Designing a small binder for a HicA toxin

How do you grip a protein surface that mixes positive charges, negative charges and small greasy patches? Nonpolar groups tend to favor burial, while charged and polar groups need new partners when a binder displaces their water. That is the problem posed by this target, a bacterial HicA family toxin from a type II toxin-antitoxin system.

The target sequence: MPKIVPVHWTVLEKIFVRDGWQFDRQEGSHRSYVKPGTPRPVVIPAYAAVPVSIIRNVMRTANMDRKRYFALLSEV

The starting binder, 81 residues long: QPSPEEIALAREIFAFLGNDDDDPAELILIFRESPDDDYQYYYQLKYLAERGESKKDREEAKKLLERMEALIEKYKAEAAQ

This is the structural model for those sequences.
Amino acid sequence: MPKIVPVHWTVLEKIFVRDGWQFDRQEGSHRSYVKPGTPRPVVIPAYAAVPVSIIRNVMRTANMDRKRYFALLSEV
Amino acid sequence: QPSPEEIALAREIFAFLGNDDDDPAELILIFRESPDDDYQYYYQLKYLAERGESKKDREEAKKLLERMEALIEKYKAEAAQ
Repeated sequence: MPKIVPVHWTVLEKIFVRDGWQFDRQEGSHRSYVKPGTPRPVVIPAYAAVPVSIIRNVMRTANMDRKRYFALLSEV
Repeated sequence: QPSPEEIALAREIFAFLGNDDDDPAELILIFRESPDDDYQYYYQLKYLAERGESKKDREEAKKLLERMEALIEKYKAEAAQ
């Protein structure tokens, strides 16, 4: 599988929206998303290049493995 | 090198957020070395403190957030010397 690399925040948003996450609120540069049945929010900072550490954190929160991440990335 | 109290806080944050794979000592090291950085866990806790679905989650998130903020403020004060 390819390497996870930094992406623009809008790319990350599109991936998580396709995974059923819905935007809830923004505080400063940080956008929070929710999904029914998942008790913790996904938080995406509105950065031009979102660091890999944050991408892995949001994937973990969403219970999204690398296979699903790259499948969704190919669609956006 | 992190104190037992610092490690306990990191473990409590990870358990609450479901991040069991993360290293508590590394989280504390990040707080020490970059106390002014944006922290993903801070924003997750802040969201849950304000908008968590259960009262239990809101209260627990608030307690953890207060402890995290206090620790970060301590490191900011130390770094300013």

All structures and binding changes here come from computer predictions of each variant's interface, not from measurements.

The binder lays its third helix across the target's strands. There the target offers nonpolar Val34, Pro41 and Val43, bordered by a charged cluster of Asp24, Arg25 and Glu27. A target loop presents Arg40, and a target helix presents Asn57 and Arg60, the latter facing a binder loop. Each round makes one or more replacements in the template, meaning the best binder so far.

Round 1 pairs Phe16Asp with Asp38Val, and predicted affinity is essentially unchanged. In the binder's first helix, Phe16 rests against the target's Arg40 and hydrogen bonds to it through the backbone. Asp16 only grazes that arginine, but the backbone of neighboring Leu17 picks up the bond, which may compensate. Binder loop position 38 has no lasting contact with either side chain. The template stays as it is.

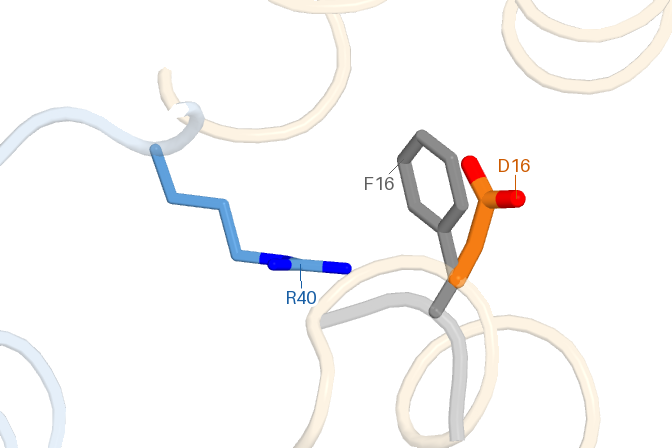
Phe16Asp beside target Arg40, with the old side chain in gray, the new one in orange and the target residue in blue. Throughout, dashed lines are the polar contacts of just the one model drawn; the discussion ignores those that don't recur across predictions.

Round 2 brings Asn19Phe and Tyr47Trp, and the modelled interface improves. In the binder loop, Asn19 touches only the target's Arg60, whereas Phe19 lies against Asn57 as well. On the third helix, Trp47 keeps the tyrosine's hydrogen bond to target Asp24 and its contacts with Val34 and Pro41, while letting go of Arg25 and Ser32. Broad rings may cover both patches well, though this round cannot divide the credit. Both replacements enter the template.

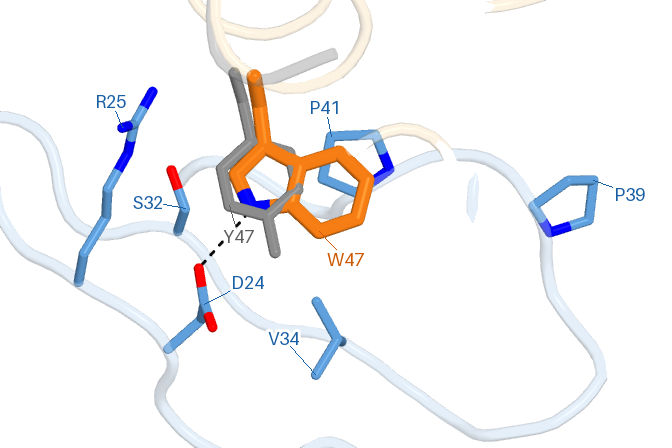
Tyr47Trp among target Asp24, Arg25, Ser32, Val34, Pro39 and Pro41.

With Lys46Trp in round 3, predicted affinity decreases sharply. Lys46, on the binder's third helix, forms a salt bridge with the target's Glu27. Tryptophan leans on both Glu27 and Arg25 but has no charge to offer, so the added surface apparently cannot make up for the lost ion pair. The lysine stays.

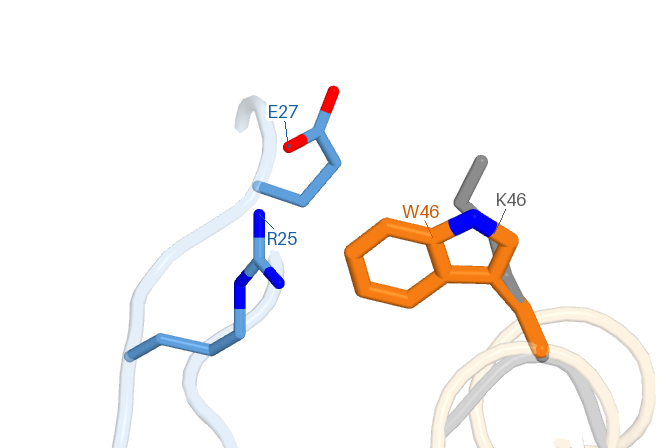
Lys46Trp next to target Arg25 and Glu27.

Leu48Ile, in round 4, is predicted to be harmless but no help. Either side chain at this third-helix position sits against the target's Arg40 and Pro41. The two are equally large and similarly greasy, and moving the branch point seems to matter little here. The template keeps leucine.

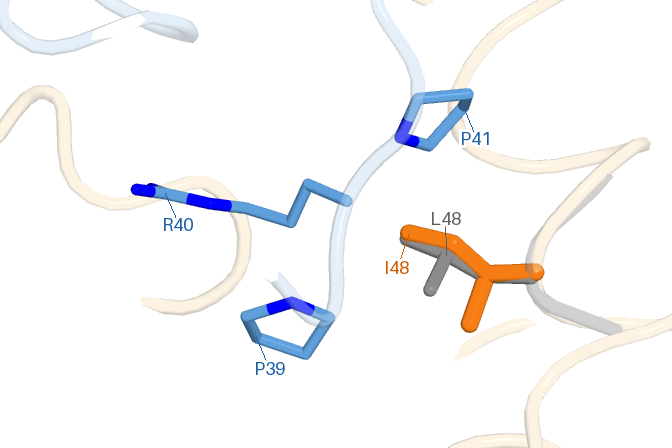
Leu48Ile with target Pro39, Arg40 and Pro41.

Round 5 tries Trp47Leu, and the predicted effect is strongly negative. The variant cannot be placed reliably on the target, so there are no new contacts to read. Leucine is smaller and cannot donate a side-chain hydrogen bond, so it plausibly gives up both the link to target Asp24 and some cover over Val34 and Pro41. Trp47 is retained.

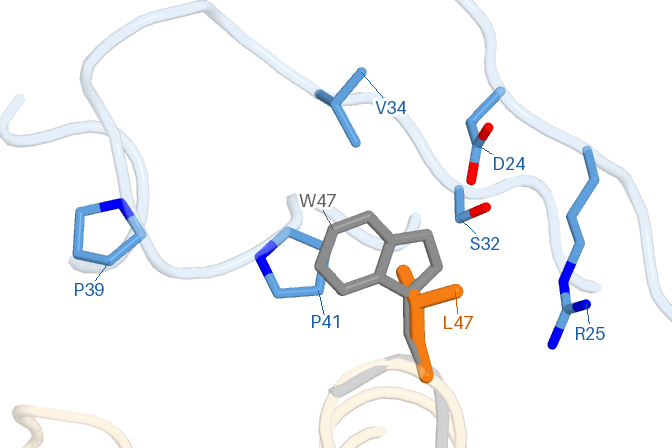
Trp47Leu and the target patch around Asp24, Val34 and Pro41.

Round 6 makes the replacement Asp22Asn, and predicted affinity increases. In the binder loop, Asp22 forms a salt bridge with target Arg60, while neutral Asn22 hydrogen bonds to both Arg60 and Asn57. An amide can donate as well as accept hydrogen bonds, which may suit this pair better. The surrounding network shifts too: target Asn57 gains bonds from the binder's Gln40 and Tyr41 and loses its bond to Gln44. Asn22 joins the template.

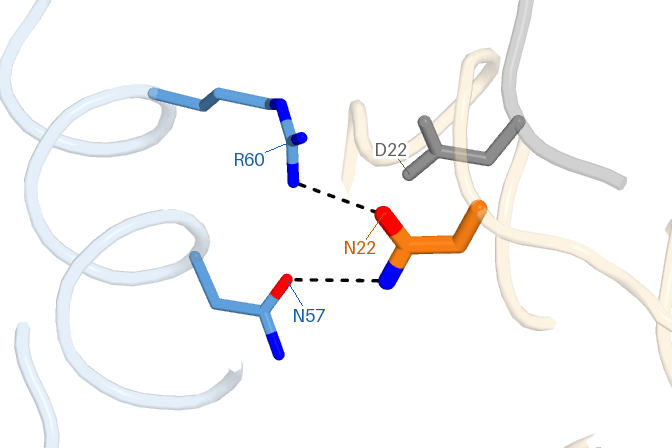
Asp22Asn facing target Asn57 and Arg60.

In round 7, Phe19Asn and Asn22Ser together are predicted to be harmful. The binder's Asn19 still touches target Arg60 and swaps the ring's contact with Asn57 for a hydrogen bond. The shorter Ser22 bonds to Arg60 but no longer to Asn57. Lost ring surface, shorter reach or both could be responsible, and neither replacement is kept.

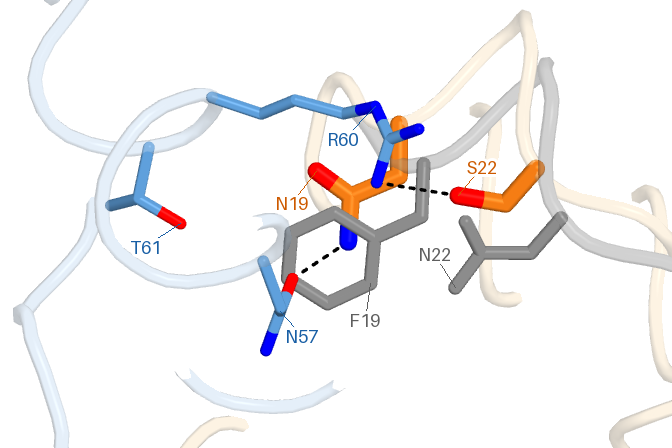
Phe19Asn and Asn22Ser near target Asn57, Arg60 and Thr61.

Round 8 combines Phe19Val with Arg51Val, and the modelled interface deteriorates badly. Val19 hardly reaches the target's Asn57 and Arg60, and the binder's Asn22 loses its bond to Asn57. On the template's third helix, Arg51 forms a salt bridge with target Asp24 and lies alongside Arg25 despite their shared charge, whereas Val51 holds on to nothing. Valine looks too short in both places. The template is unchanged.

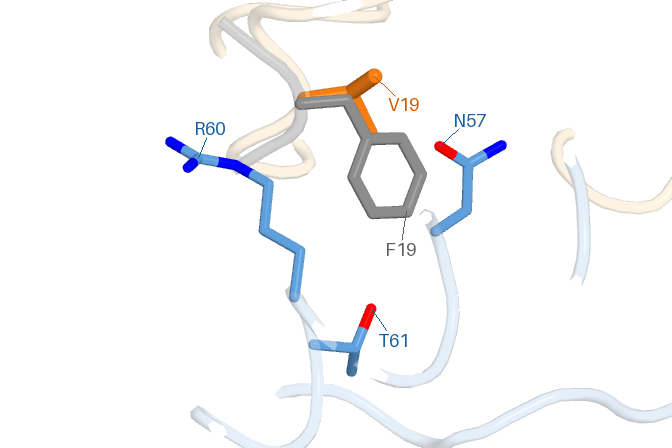
Phe19Val opposite target Asn57, Arg60 and Thr61.

Lys46Tyr and Arg51Tyr follow in round 9, with a large decrease in predicted affinity. No dependable bound arrangement emerges, leaving only the old contacts to reason from. Uncharged tyrosines cannot reproduce the salt bridges to target Glu27 and Asp24, which is a likely cost. Both replacements are dropped.

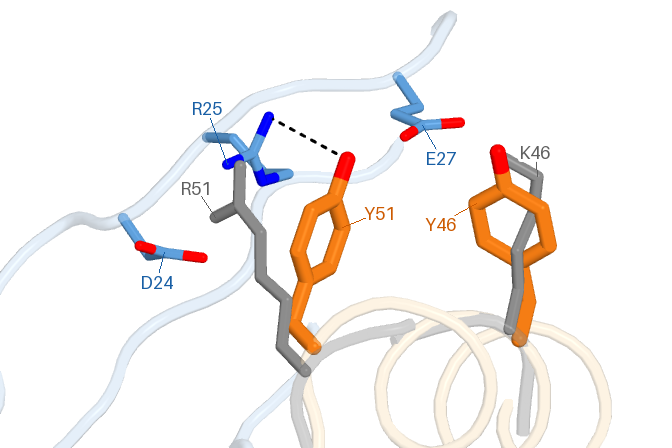
Lys46Tyr and Arg51Tyr with target Asp24, Arg25 and Glu27.

Round 10 restores two starting residues through Phe19Asn and Trp47Tyr, a combination predicted to be very harmful. Asn19 keeps contact with target Arg60 but loses Asn57. Tyr47 touches the target's Asp24, Val34 and Pro41, yet lacks the tryptophan's hydrogen bond to Asp24. The result mirrors round 2, and the template holds on to Phe19 and Trp47.

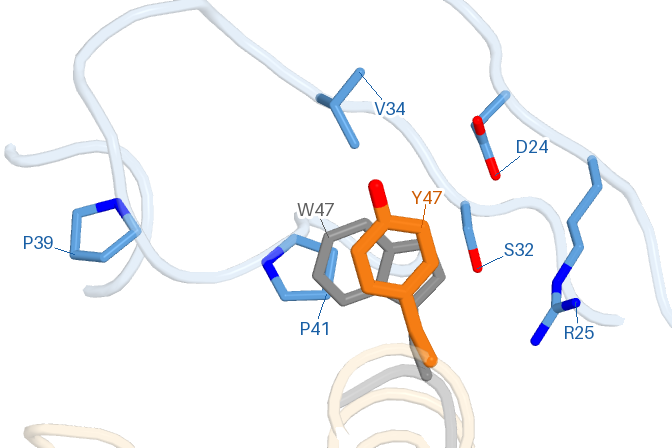
Trp47Tyr amid target residues including Asp24, Val34 and Pro41.

Round 11 makes Trp47Tyr alone, and predicted affinity decreases, though less steeply. Tyrosine meets the target's Asp24, Ser32, Val34 and Pro41, again without the hydrogen bond. Since it does make that bond in the starting design, tryptophan's advantage may lie partly in its larger ring. Comparison with round 10 also suggests that Phe19Asn carries a cost of its own. Trp47 remains.

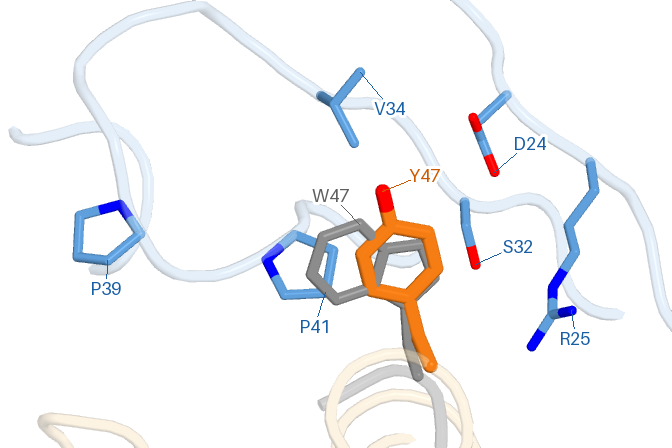
Trp47Tyr shown with target Asp24, Arg25, Ser32, Val34, Pro39 and Pro41.

For Tyr39Phe, in round 12, the predicted effect is positive. This binder loop residue only brushes the target's His30, with or without its hydroxyl group. Elsewhere, the binder's Gln44 loses a hydrogen bond to the backbone of target Pro41. These contacts do not explain the gain, but Phe39 is carried forward.

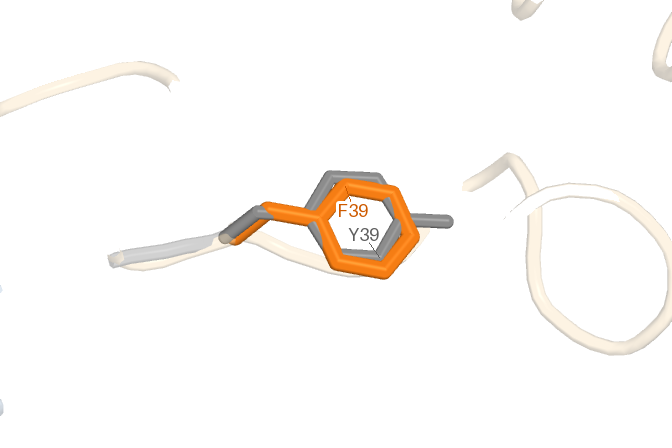
Tyr39Phe, with no target residue near enough to be drawn.

Round 13 introduces Asp21Glu and Glu53Pro, and the modelled interface deteriorates severely. Both binder loop positions gain contacts they lacked: Glu21 forms a salt bridge with target Arg60, and Pro53 meets target Pro39. However, the binder's Asn22 loses its bonds to Asn57 and Arg60, and its Tyr41 no longer bonds to Asn57. The new ion pair may disrupt a more valuable network, or proline may strain the backbone. Neither is adopted.

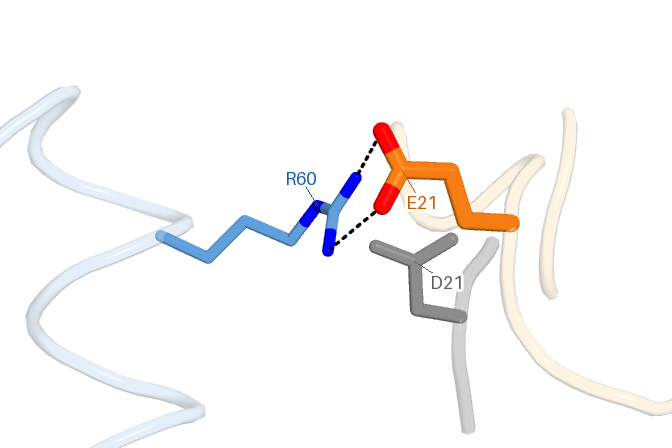
Asp21Glu beside target Arg60.

Round 14 introduces Asp37Ile and Gln44Ile, which together are predicted to be helpful. Binder loop position 37 has no persistent target contact before or after. On the third helix, Gln44 by now touches only target Val43, while Ile44 nestles against Pro41 too, a sensible match of nonpolar surfaces. The binder's Asp38 and the backbone of its Gln40 also gain hydrogen bonds to target His30. Either replacement could be contributing, and both go into the template.

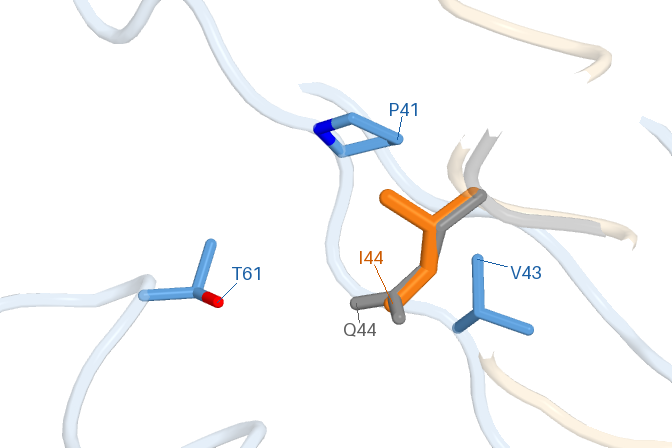
Gln44Ile with target Pro41, Val43 and Thr61.

Gln40Val and Lys46Tyr, in round 15, have a negative predicted effect. On the binder's third helix, Val40 contacts the target's His30, Val43, Pro45 and Ile54, but cannot make glutamine's side-chain hydrogen bonds to Asn57 and the Val43 backbone. Tyr46 merely skims target Arg25 and Glu27, and the salt bridge is gone. Both positions give up polar partners, so the blame may be shared. The template stands.

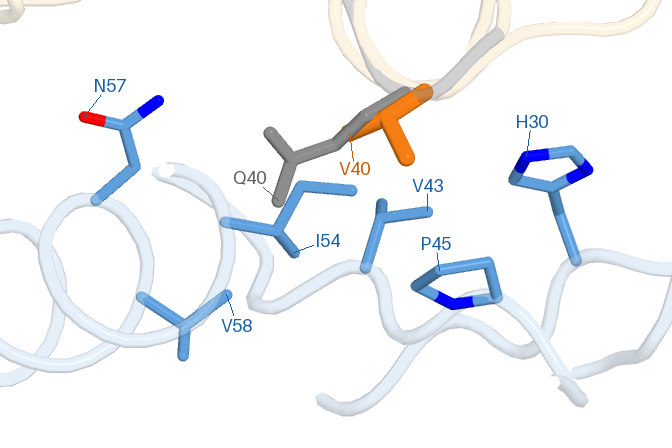
Gln40Val among target His30, Val43, Pro45, Ile54, Asn57 and Val58.

Round 16 tests Phe19Asn by itself, and predicted affinity decreases greatly. Asn19 gains a hydrogen bond to target Arg60 but leaves Asn57, while the binder's Gln40 loses its backbone bond to target His30 and its contact with Ile54. The phenyl ring may therefore help seat the neighboring part of the interface as well as cover its own patch. Phe19 stays.

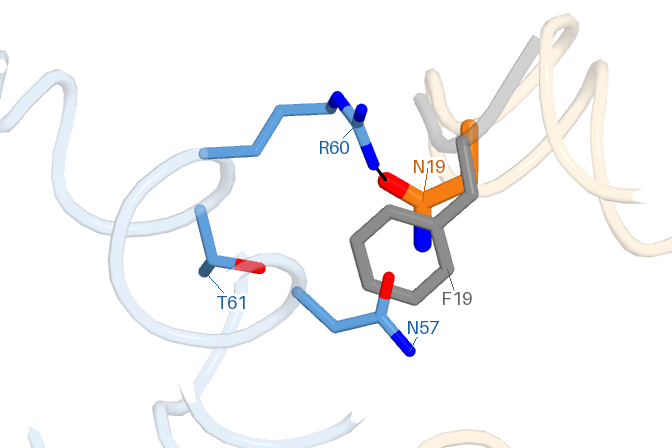
Phe19Asn near target Asn57, Arg60 and Thr61.

In round 17, Trp47Val is predicted to be highly harmful. As with leucine, the binder's placement is too uncertain to interpret. Valine presumably can neither span the target's Val34 and Pro41 nor replace the hydrogen bond to Asp24, and it is discarded.

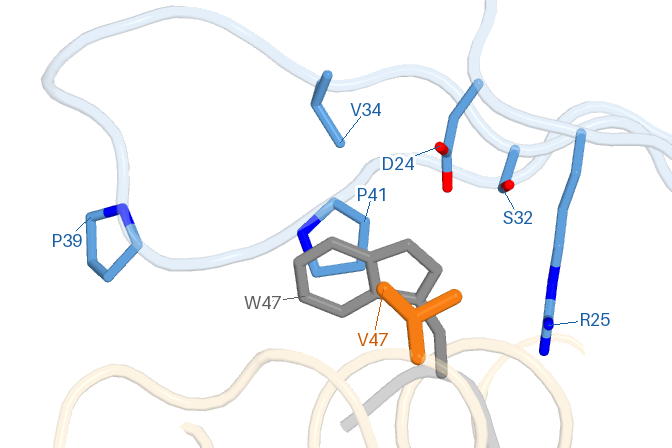
Trp47Val and the target patch around Asp24, Val34 and Pro41.

The best design overall is the template from round 14, carrying Asn19Phe, Asp22Asn, Asp37Ile, Tyr39Phe, Gln44Ile and Tyr47Trp. Its interface is modelled with confidence, and its predicted affinity is far above that of the starting binder.

The final sequence: QPSPEEIALAREIFAFLGFDDNDPAELILIFRESPDIDFQYYYILKWLAERGESKKDREEAKKLLERMEALIEKYKAEAAQ

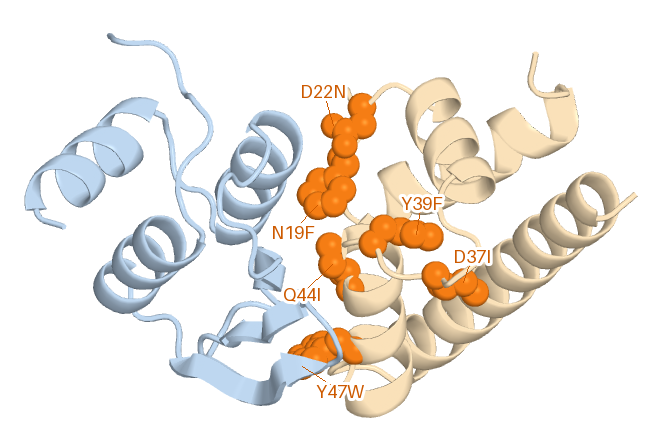
The whole final complex, with the target in pale blue, the binder in pale orange and the side chains that differ from the start as orange spheres.

The predictions favor a binder with large rings at positions 19 and 47. Phenylalanine at 19 lies over the target's Asn57 and Arg60, and every variant that exchanges it for something smaller fares worse. Tryptophan at 47 covers target Val34 and Pro41 while bonding to Asp24. Tyrosine is a poorer substitute there, and leucine and valine are much poorer.

Around those rings, the favored side chains match their local partners. Binder position 22 prefers asparagine to aspartate, linking target Asn57 and Arg60, and position 46 prefers a positive lysine opposite target Glu27. Paired replacements give less direct support for the binder's Arg51 against target Asp24, its Gln40 bonded to target Asn57 and the Val43 backbone, and its nonpolar Ile44 over target Pro41 and Val43. Phenylalanine is favored at binder position 39 for no evident reason, while positions 16, 38 and 48 tolerate the replacements tried.

The predictions argue against shrinking the rings at 19 and 47, trading the third helix's positive charges for aromatic bulk, or adding contacts at the expense of the hydrogen bonds around the target's Asn57 and Arg60.